User: Which surface does this nanobody cover on its target, an Asp23/Gls24 family envelope stress response protein from Bacillota?
Target: MPSGDTMAQEYVLIQPDHAHLGQIALTKEVFEMIARIACEEEDGVAGLDVGPLKRPVLCKIQDNLLNVHVEVKIKYGSNVSKVCEDLQLKIFQAVLQMTDLKCNLIDIKVAGFAFNAH
Starting nanobody: QVQLVESGGGLVQAGGSLRLSCAASESISSLAIMGWFRQAPGPEREFVATIKISDGETYYRNSVKGRFTISRDNAKNTVYLQMNNMKPEDTAVYYCAALKSVGLRIQGGFDYWGQGTQVTVSS

Predicted structure:
Amino acid sequence: MPSGDTMAQEYVLIQPDHAHLGQIALTKEVFEMIARIACEEEDGVAGLDVGPLKRPVLCKIQDNLLNVHVEVKIKYGSNVSKVCEDLQLKIFQAVLQMTDLKCNLIDIKVAGFAFNAH
Amino acid sequence: QVQLVESGGGLVQAGGSLRLSCAASESISSLAIMGWFRQAPGPEREFVATIKISDGETYYRNSVKGRFTISRDNAKNTVYLQMNNMKPEDTAVYYCAALKSVGLRIQGGFDYWGQGTQVTVSS
């Protein structure tokens, strides 16, 4: 049997069994919602790159390691590098504050710019 | 390499206060986040507080909000944790941590860790 492969997960156990009350787990959808909210709150981010066949927020969990991938549009005229770095830090800190978990990886992909309509 | 050295730990009675310091060996202005974690006997290290170095934005574990305050002094390359109204459950080894810079992606959590300082709260 091969060994050393990472195991894909749909959740992270944060309390596996305490006082015979059962388990507490966080699904990947919890982290995806935290990331979505961070994108909505970050100045300079116009929004997620939504579309019929797009997954603009995707979280993967392997061996309790949380990897976050977001695809966003940036407000035209913004400093792209600064906005993306600030967004990464917002996601990292929000996940840490809400779940006590450290993100292993936060990837930001800029899909384009948003421009105000006239 | 950035070295982090904690100080200010010790014994305090419940309801008391302590102030921890974390001195960095180099300028903290090049770091993205600094923060505090703690480890009680048994469980893994838990988040306590972080501060974004560039603008001072802070985040706290819910159980310490209103009692603990993280702050920074860039001129002294130091981050502080003011711990007020301390409780026995705050007893732990407190660690300073720093995240350098994210670039296009964060990898591996925090890059630098101190050696820890013991904080004991007697009832």

Model: Mainly one face of a helix, from the target's Glu85 to Gln97, plus the following loop and strand. Hydrophobic Leu89, Phe92 and Leu96 lie there among polar and charged residues. Numbering is sequential along each chain, not by an antibody scheme. Every structure and outcome here comes from a prediction model, with nothing measured in a lab.

User: What happens with valine in place of the binder's Ile33 and leucine in place of Thr50?

Model: Ile33, in CDR1, rests against the target's Leu89, Phe92 and Gln93, while Thr50, in CDR2, hydrogen-bonds to that glutamine. Computed binding goes down sharply, and no reliable pose emerges. Valine has less reach and leucine lacks a hydroxyl, so either could be responsible.

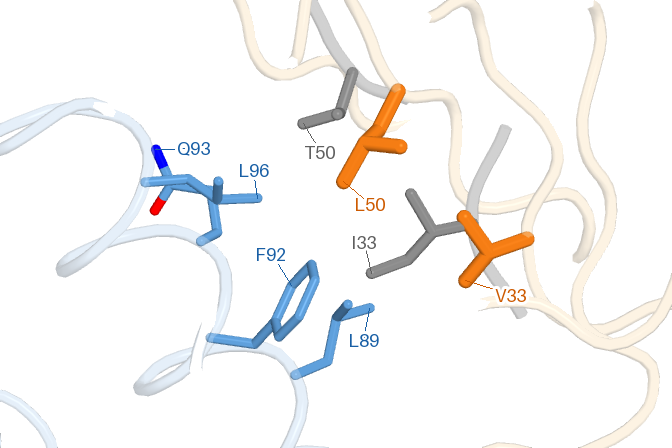
Valine at 33 and leucine at 50 near the target's Leu89, Phe92 and Gln93, with old side chains gray, new ones orange and target residues blue. Each close-up shows one of several predicted models, with close polar atoms joined by dashes; some don't hold up in repeat predictions, and the text doesn't count them.

User: What about proline in place of Thr50, valine in place of Ile51 and valine in place of Phe110?

Model: Thr50 bonds to the target's Gln93, Ile51 grazes it, and CDR3's Phe110 meets the target's Phe92. This candidate is far less likely to bind, by the model, which cannot place it confidently. Losing both a hydrogen bond and an aromatic contact may explain that.

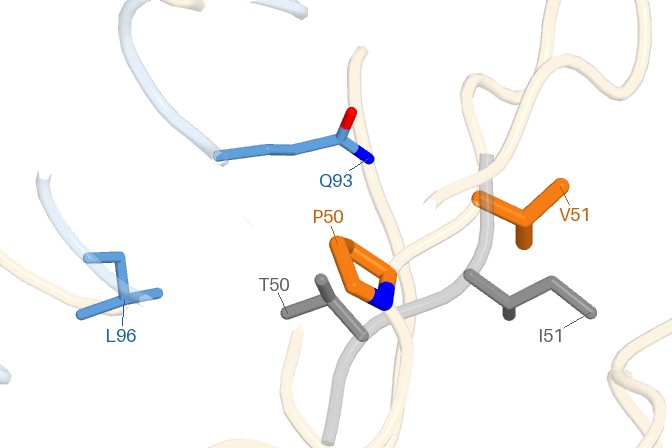
Proline at 50 and valine at 51, with the target's Gln93 and Leu96.

User: Try leucine in place of Ile33, phenylalanine in place of Tyr59 and asparagine in place of Leu99.

Model: Ile33 covers the helix around the target's Phe92, CDR2's Tyr59 lies along its Gln93 and Gln97, and CDR3's Leu99 brushes its Leu89. The candidate is predicted to bind worse. With no dependable pose, contacts cannot tell the mutations apart.

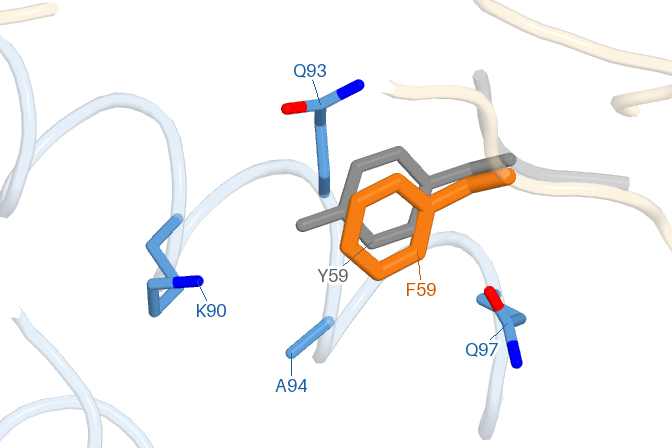
Phenylalanine at 59, with the target's Gln93, Ala94 and Gln97.

User: And phenylalanine in place of Tyr59 with glutamate in place of Leu99?

Model: Tyr59 touches the target's two glutamines, and Leu99 just reaches its Leu89. The modelled interface deteriorates badly, leaving the pose uncertain. A charge may be unwelcome beside that hydrophobic patch.

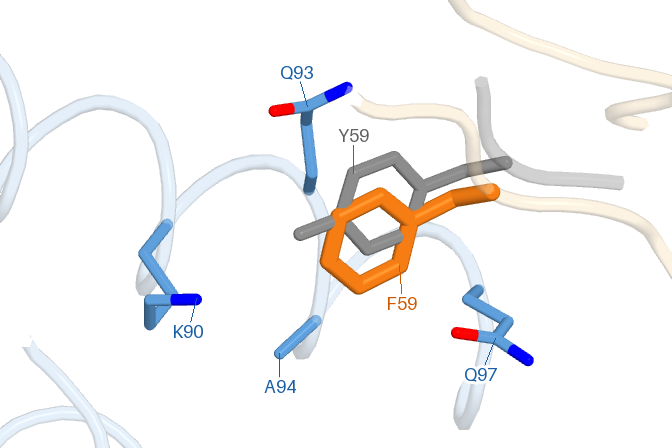
Phenylalanine at 59 beside the target's Lys90, Gln93 and Gln97.

User: How about leucine in place of Ile33 and phenylalanine in place of Tyr59?

Model: The old residues span the target's Leu89, Phe92, Gln93 and Gln97. The modelled interface improves, making this the best design so far. Leu33 keeps Phe92 and Gln93, while Phe59 adds the target's Ala94, a plausible partner for a nonpolar ring. Since this pair fared worse with asparagine at 99, the binder's Leu99 matters despite its slight contact, perhaps by supporting CDR3.

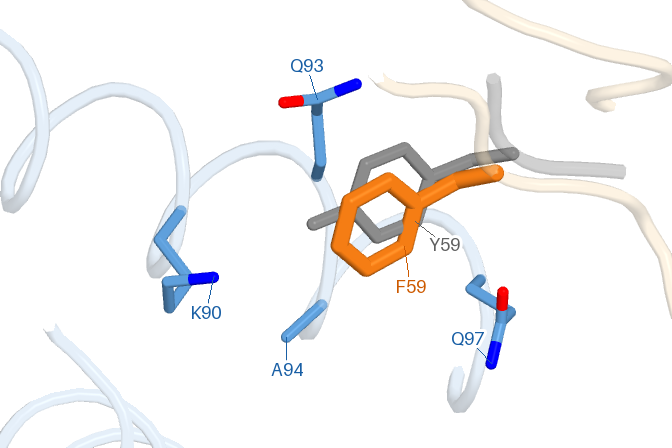
Phenylalanine at 59 with the target's Lys90, Gln93, Ala94 and Gln97.

User: On that design, what do arginine in place of Lys52 and leucine in place of Ser101 do?

Model: CDR2's Lys52 forms a salt bridge with the target's Asp86 and touches its Leu89; CDR3's Ser101 has no lasting contact. Computed binding goes up, and both mutations carry forward. Arg52 bridges to the target's Glu42 and hydrogen-bonds to Asp86's backbone, though it nears the positive Lys90. Leu101 meets the target's Glu85 and Leu89, and the binder's Ser54 gains a bond to Asp86. Arginine's reach and leucine's nonpolar surface could both contribute.

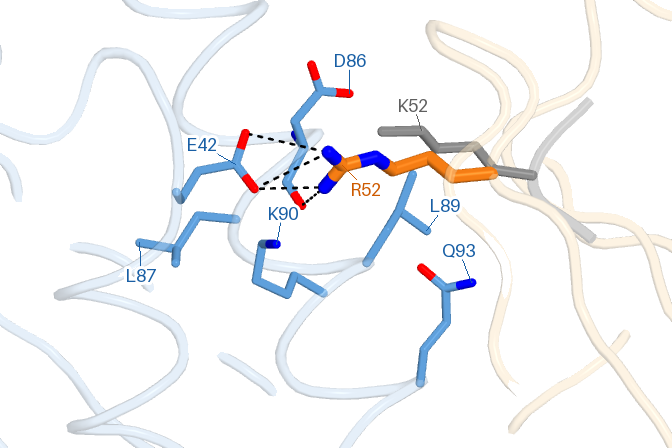
Arginine at 52 among the target's Glu42, Asp86, Leu89 and Lys90.

User: What about lysine in place of Arg105 and arginine in place of Gln107?

Model: In CDR3, Arg105 pairs with the target's Asp107, and Gln107 skims its Asn104 and Leu105. Computed binding is essentially unchanged, so neither mutation is kept. Lysine leans on the target's Leu105 instead, and the new arginine stays peripheral, suggesting the salt bridge is dispensable.

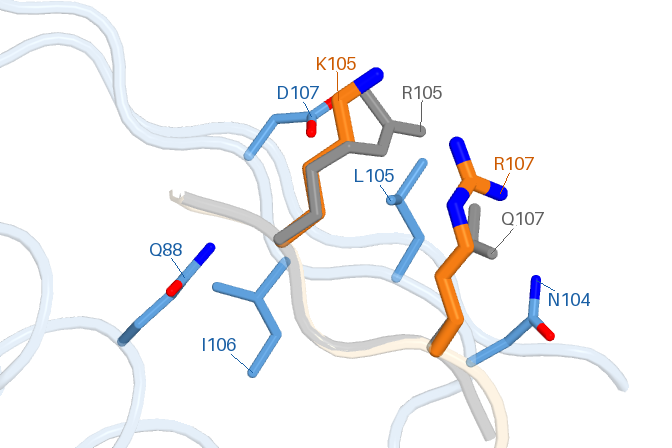
Lysine at 105 and arginine at 107, with the target's Asn104, Leu105 and Asp107.

User: And proline in place of Ala32 with leucine in place of Phe59?

Model: CDR1's Ala32 touches the target's Leu89, and Phe59 covers its Gln93, Ala94 and Gln97. The pair is expected to hurt greatly, and the model settles on no pose. Proline may distort the loop, while leucine offers less flat surface.

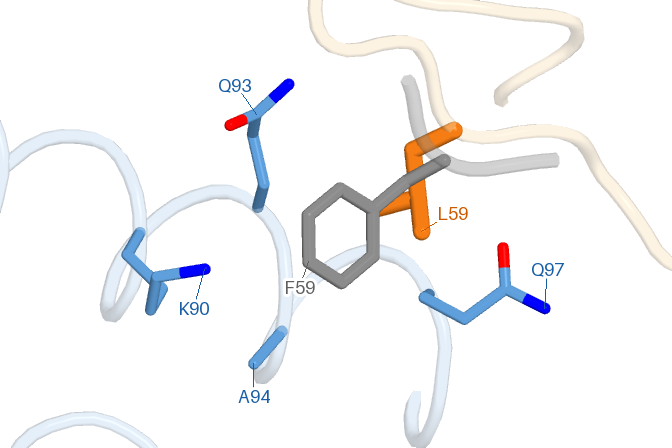
Leucine at 59, with the target's Gln93, Ala94 and Gln97.

User: Suppose leucine in place of Phe59 comes with glycine in place of Ser54.

Model: Phe59 lies over the target's Ala94 and glutamines, and CDR2's Ser54 bonds to its Asp86. This candidate is predicted to bind much worse. Leucine misses Ala94, glycine makes no stable contact, and Arg52 loses its links to the target's Glu42 and Asp86. Serine may help organize that polar network, though it is not changed alone.

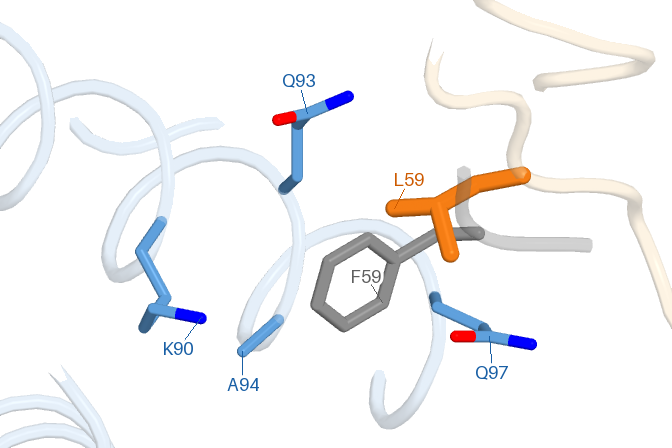
Leucine at 59 beside the target's Lys90, Gln93 and Ala94.

User: What of arginine in place of Glu57 and tyrosine in place of Gln107?

Model: CDR2's Glu57 forms a salt bridge with the target's Lys90, though close to its negative Glu42; Gln107 hardly reaches the target. The modelled interface deteriorates severely, with no trustworthy pose. Reversing the charge beside Lys90 is one plausible cause.

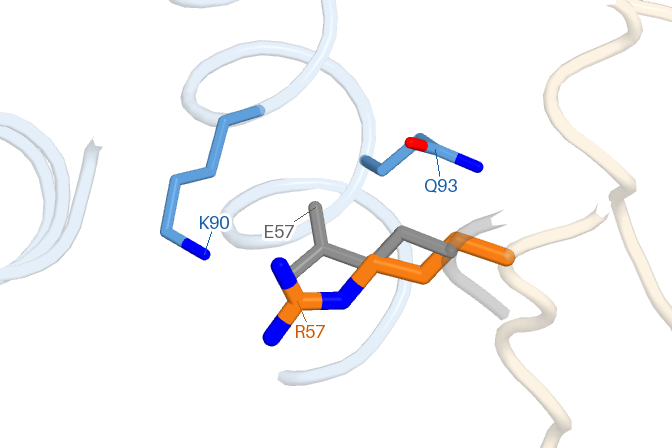
Arginine at 57, with the target's Lys90 and Gln93.

User: And lysine in place of Thr50 with tyrosine in place of Glu57?

Model: These residues hold the target's Gln93 and Lys90, respectively. By the model, the candidate is much less likely to bind, and its placement is unresolved. Tyrosine cannot form the salt bridge, and lysine may be too long for threonine's space.

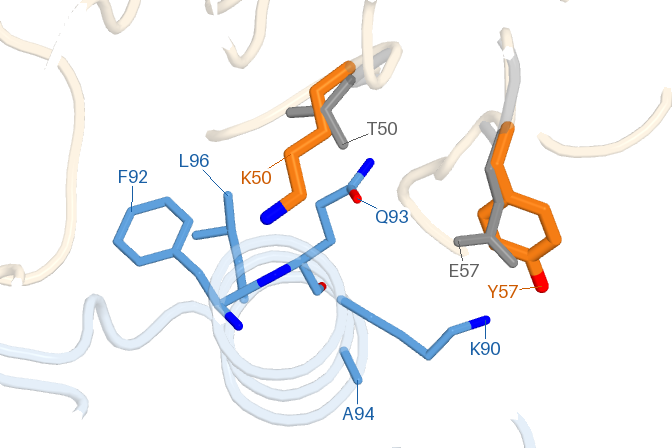
Tyrosine at 57 and lysine at 50, laid onto the earlier design's pose near the target's Lys90 and Gln93.

User: How do lysine in place of Leu33 and histidine in place of Ser54 fare?

Model: Leu33 sits against the target's Phe92 and Gln93, and Ser54 bonds to its Asp86. Computed binding falls steeply, without a credible pose. Lysine would bring charge to a hydrophobic contact, and histidine might crowd Asp86.

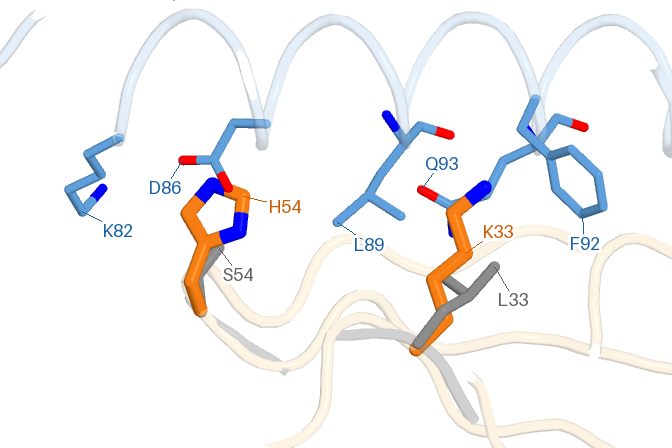
Lysine at 33 and histidine at 54, overlaid on the earlier design's pose with the target's Asp86, Leu89 and Phe92.

User: Take isoleucine in place of Leu33, tyrosine in place of Phe59 and glutamate in place of Gln107.

Model: Leu33 and Phe59 cover the target's helix from Phe92 to Gln97, while Gln107 grazes its Asn104 and Leu105. The candidate is predicted to bind far worse. The new residues keep similar contacts, though Ser54 loses its bond to the target's Asp86, so the contacts explain little of the drop. Undoing the earlier helpful pair may contribute, as may the added charge.

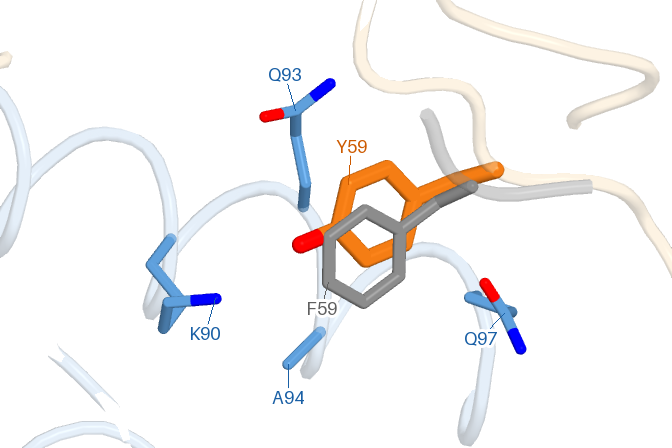
Tyrosine at 59, with the target's Gln93, Ala94 and Gln97.

User: What about lysine in place of Thr50, glutamate in place of Arg52 and tryptophan in place of Leu104?

Model: Thr50 bonds to the target's Gln93, and Arg52 engages its Glu42 and Asp86. CDR3's Leu104 touches the target's Glu85 and bonds through its backbone to Gln88. These mutations are expected to hurt badly, and no convincing pose appears. Glutamate would face two acids, and the other replacements may be too large.

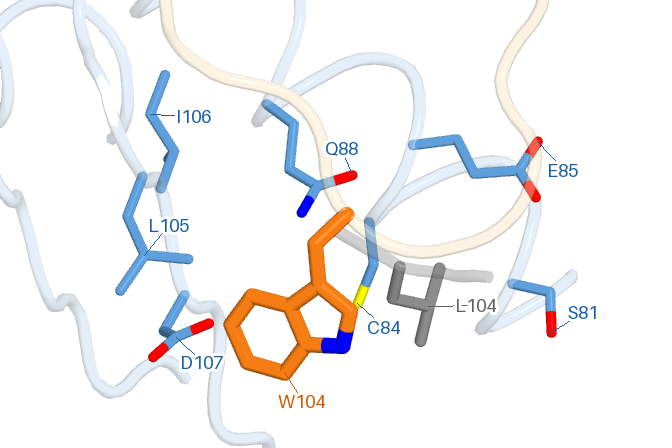
Tryptophan at 104, set onto the earlier design's pose near the target's Ser81, Glu85 and Gln88.

User: And serine in place of Ala32, tyrosine in place of Ile51 and arginine in place of Val102?

Model: Ala32 meets the target's Leu89, Ile51 brushes its Gln93, and CDR3's Val102 now has no consistent contact. The candidate is more likely to bind, by the model, and becomes the best design so far. The three positions contact the target much as before, while the binder's framework Asn62 gains a hydrogen bond to the target's Gln97. The benefit may be indirect, and no single mutation can be credited.

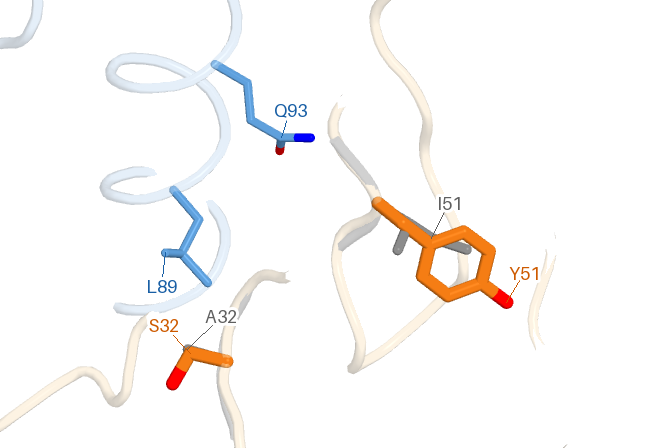
Serine at 32 and tyrosine at 51, with the target's Leu89 and Gln93.

User: From there, try histidine in place of Leu33, histidine in place of Tyr51 and serine in place of Phe59.

Model: Leu33 touches the target's Leu89, Phe92 and Gln93, Tyr51 skims Gln93, and Phe59 covers Gln93, Ala94 and Gln97. The modelled interface deteriorates greatly, and the pose is undetermined. Making two hydrophobic contacts polar probably costs packing.

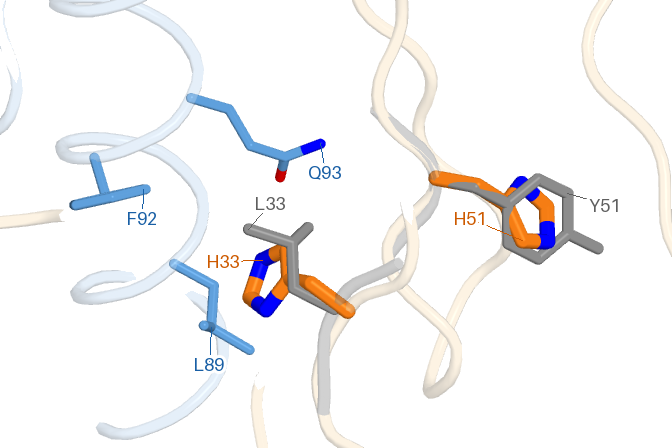
Histidines at 33 and 51, laid onto the earlier design's pose by the target's Leu89, Phe92 and Gln93.

User: What about aspartate in place of Leu33, valine in place of Leu104 and leucine in place of Phe110?

Model: Leu33 and Phe110 both meet the target's Phe92, and Leu104's backbone bonds to its Gln88. Computed binding goes far down, with no secure pose. Burying aspartate is probably costly, and Phe92 would also lose an aromatic partner.

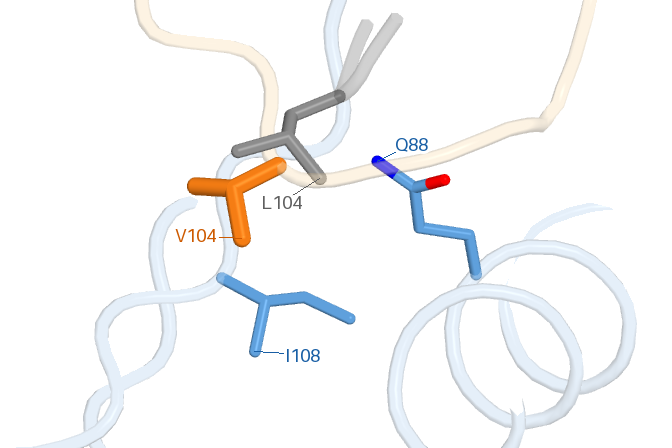
Valine at 104, with the target's Gln88 and Ile108.

User: And methionine in place of Arg52 with phenylalanine in place of Ile106?

Model: Arg52 links the target's Glu42 and Asp86, and CDR3's Ile106 rests on its Gln88 and Phe92. The pair is expected to hurt substantially. Phenylalanine adds packing and a backbone bond with the target's Ile106. Methionine still touches the helix but loses arginine's polar links, and the binder's Glu57 and Asn62 lose hydrogen bonds. Those losses seem to outweigh the gains.

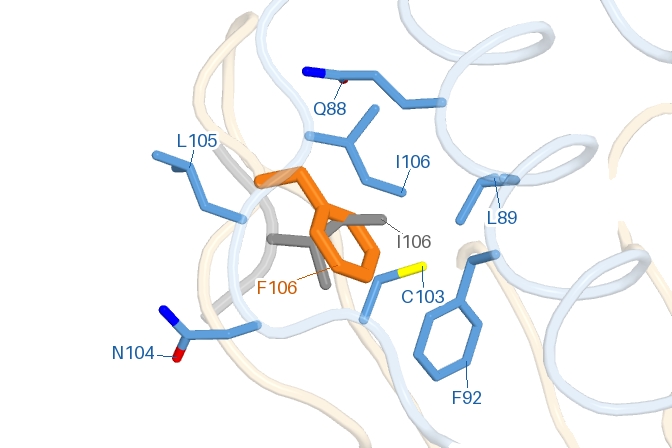
Phenylalanine at 106 among the target's Gln88, Phe92 and Ile106.

User: Which design is best overall, and what does this target want?

Model: The one carrying Ser32, Leu33, Tyr51, Arg52, Phe59, Leu101 and Arg102. It is predicted to bind far better than the start, with a confidently modelled interface.
Final nanobody: QVQLVESGGGLVQAGGSLRLSCAASESISSLSLMGWFRQAPGPEREFVATYRISDGETFYRNSVKGRFTISRDNAKNTVYLQMNNMKPEDTAVYYCAALKLRGLRIQGGFDYWGQGTQVTVSS

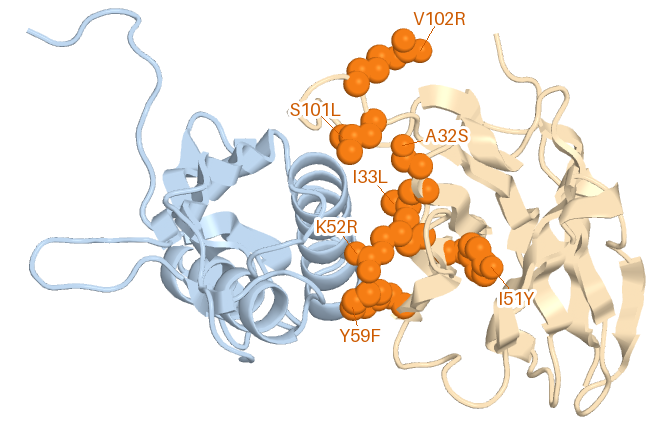
The final complex, target pale blue and binder pale orange, with side chains that differ from the start as orange spheres.

The predictions favor hydrophobic cover for the target's Leu89 and Phe92, from the binder's Leu33, Leu101, Ile106 and Phe110, with Leu99 retained nearby. They favor phenylalanine at 59 over the target's Ala94, while framework Phe47 covers its Leu96 and Gln97.

Around that core, they favor matched polar partners: the binder's Thr50 for Gln93, Arg52 for Glu42 and Asp86, Ser54 for Asp86, Glu57 for Lys90 and Arg61 for Asp100.

They disfavor polar or charged residues at binder positions 33 and 99, smaller side chains at 59 and 110, and giving up the hydroxyls at 50 and 54 or the charges at 52 and 57. Because mutations come in groups, most of these single-position preferences remain inferences.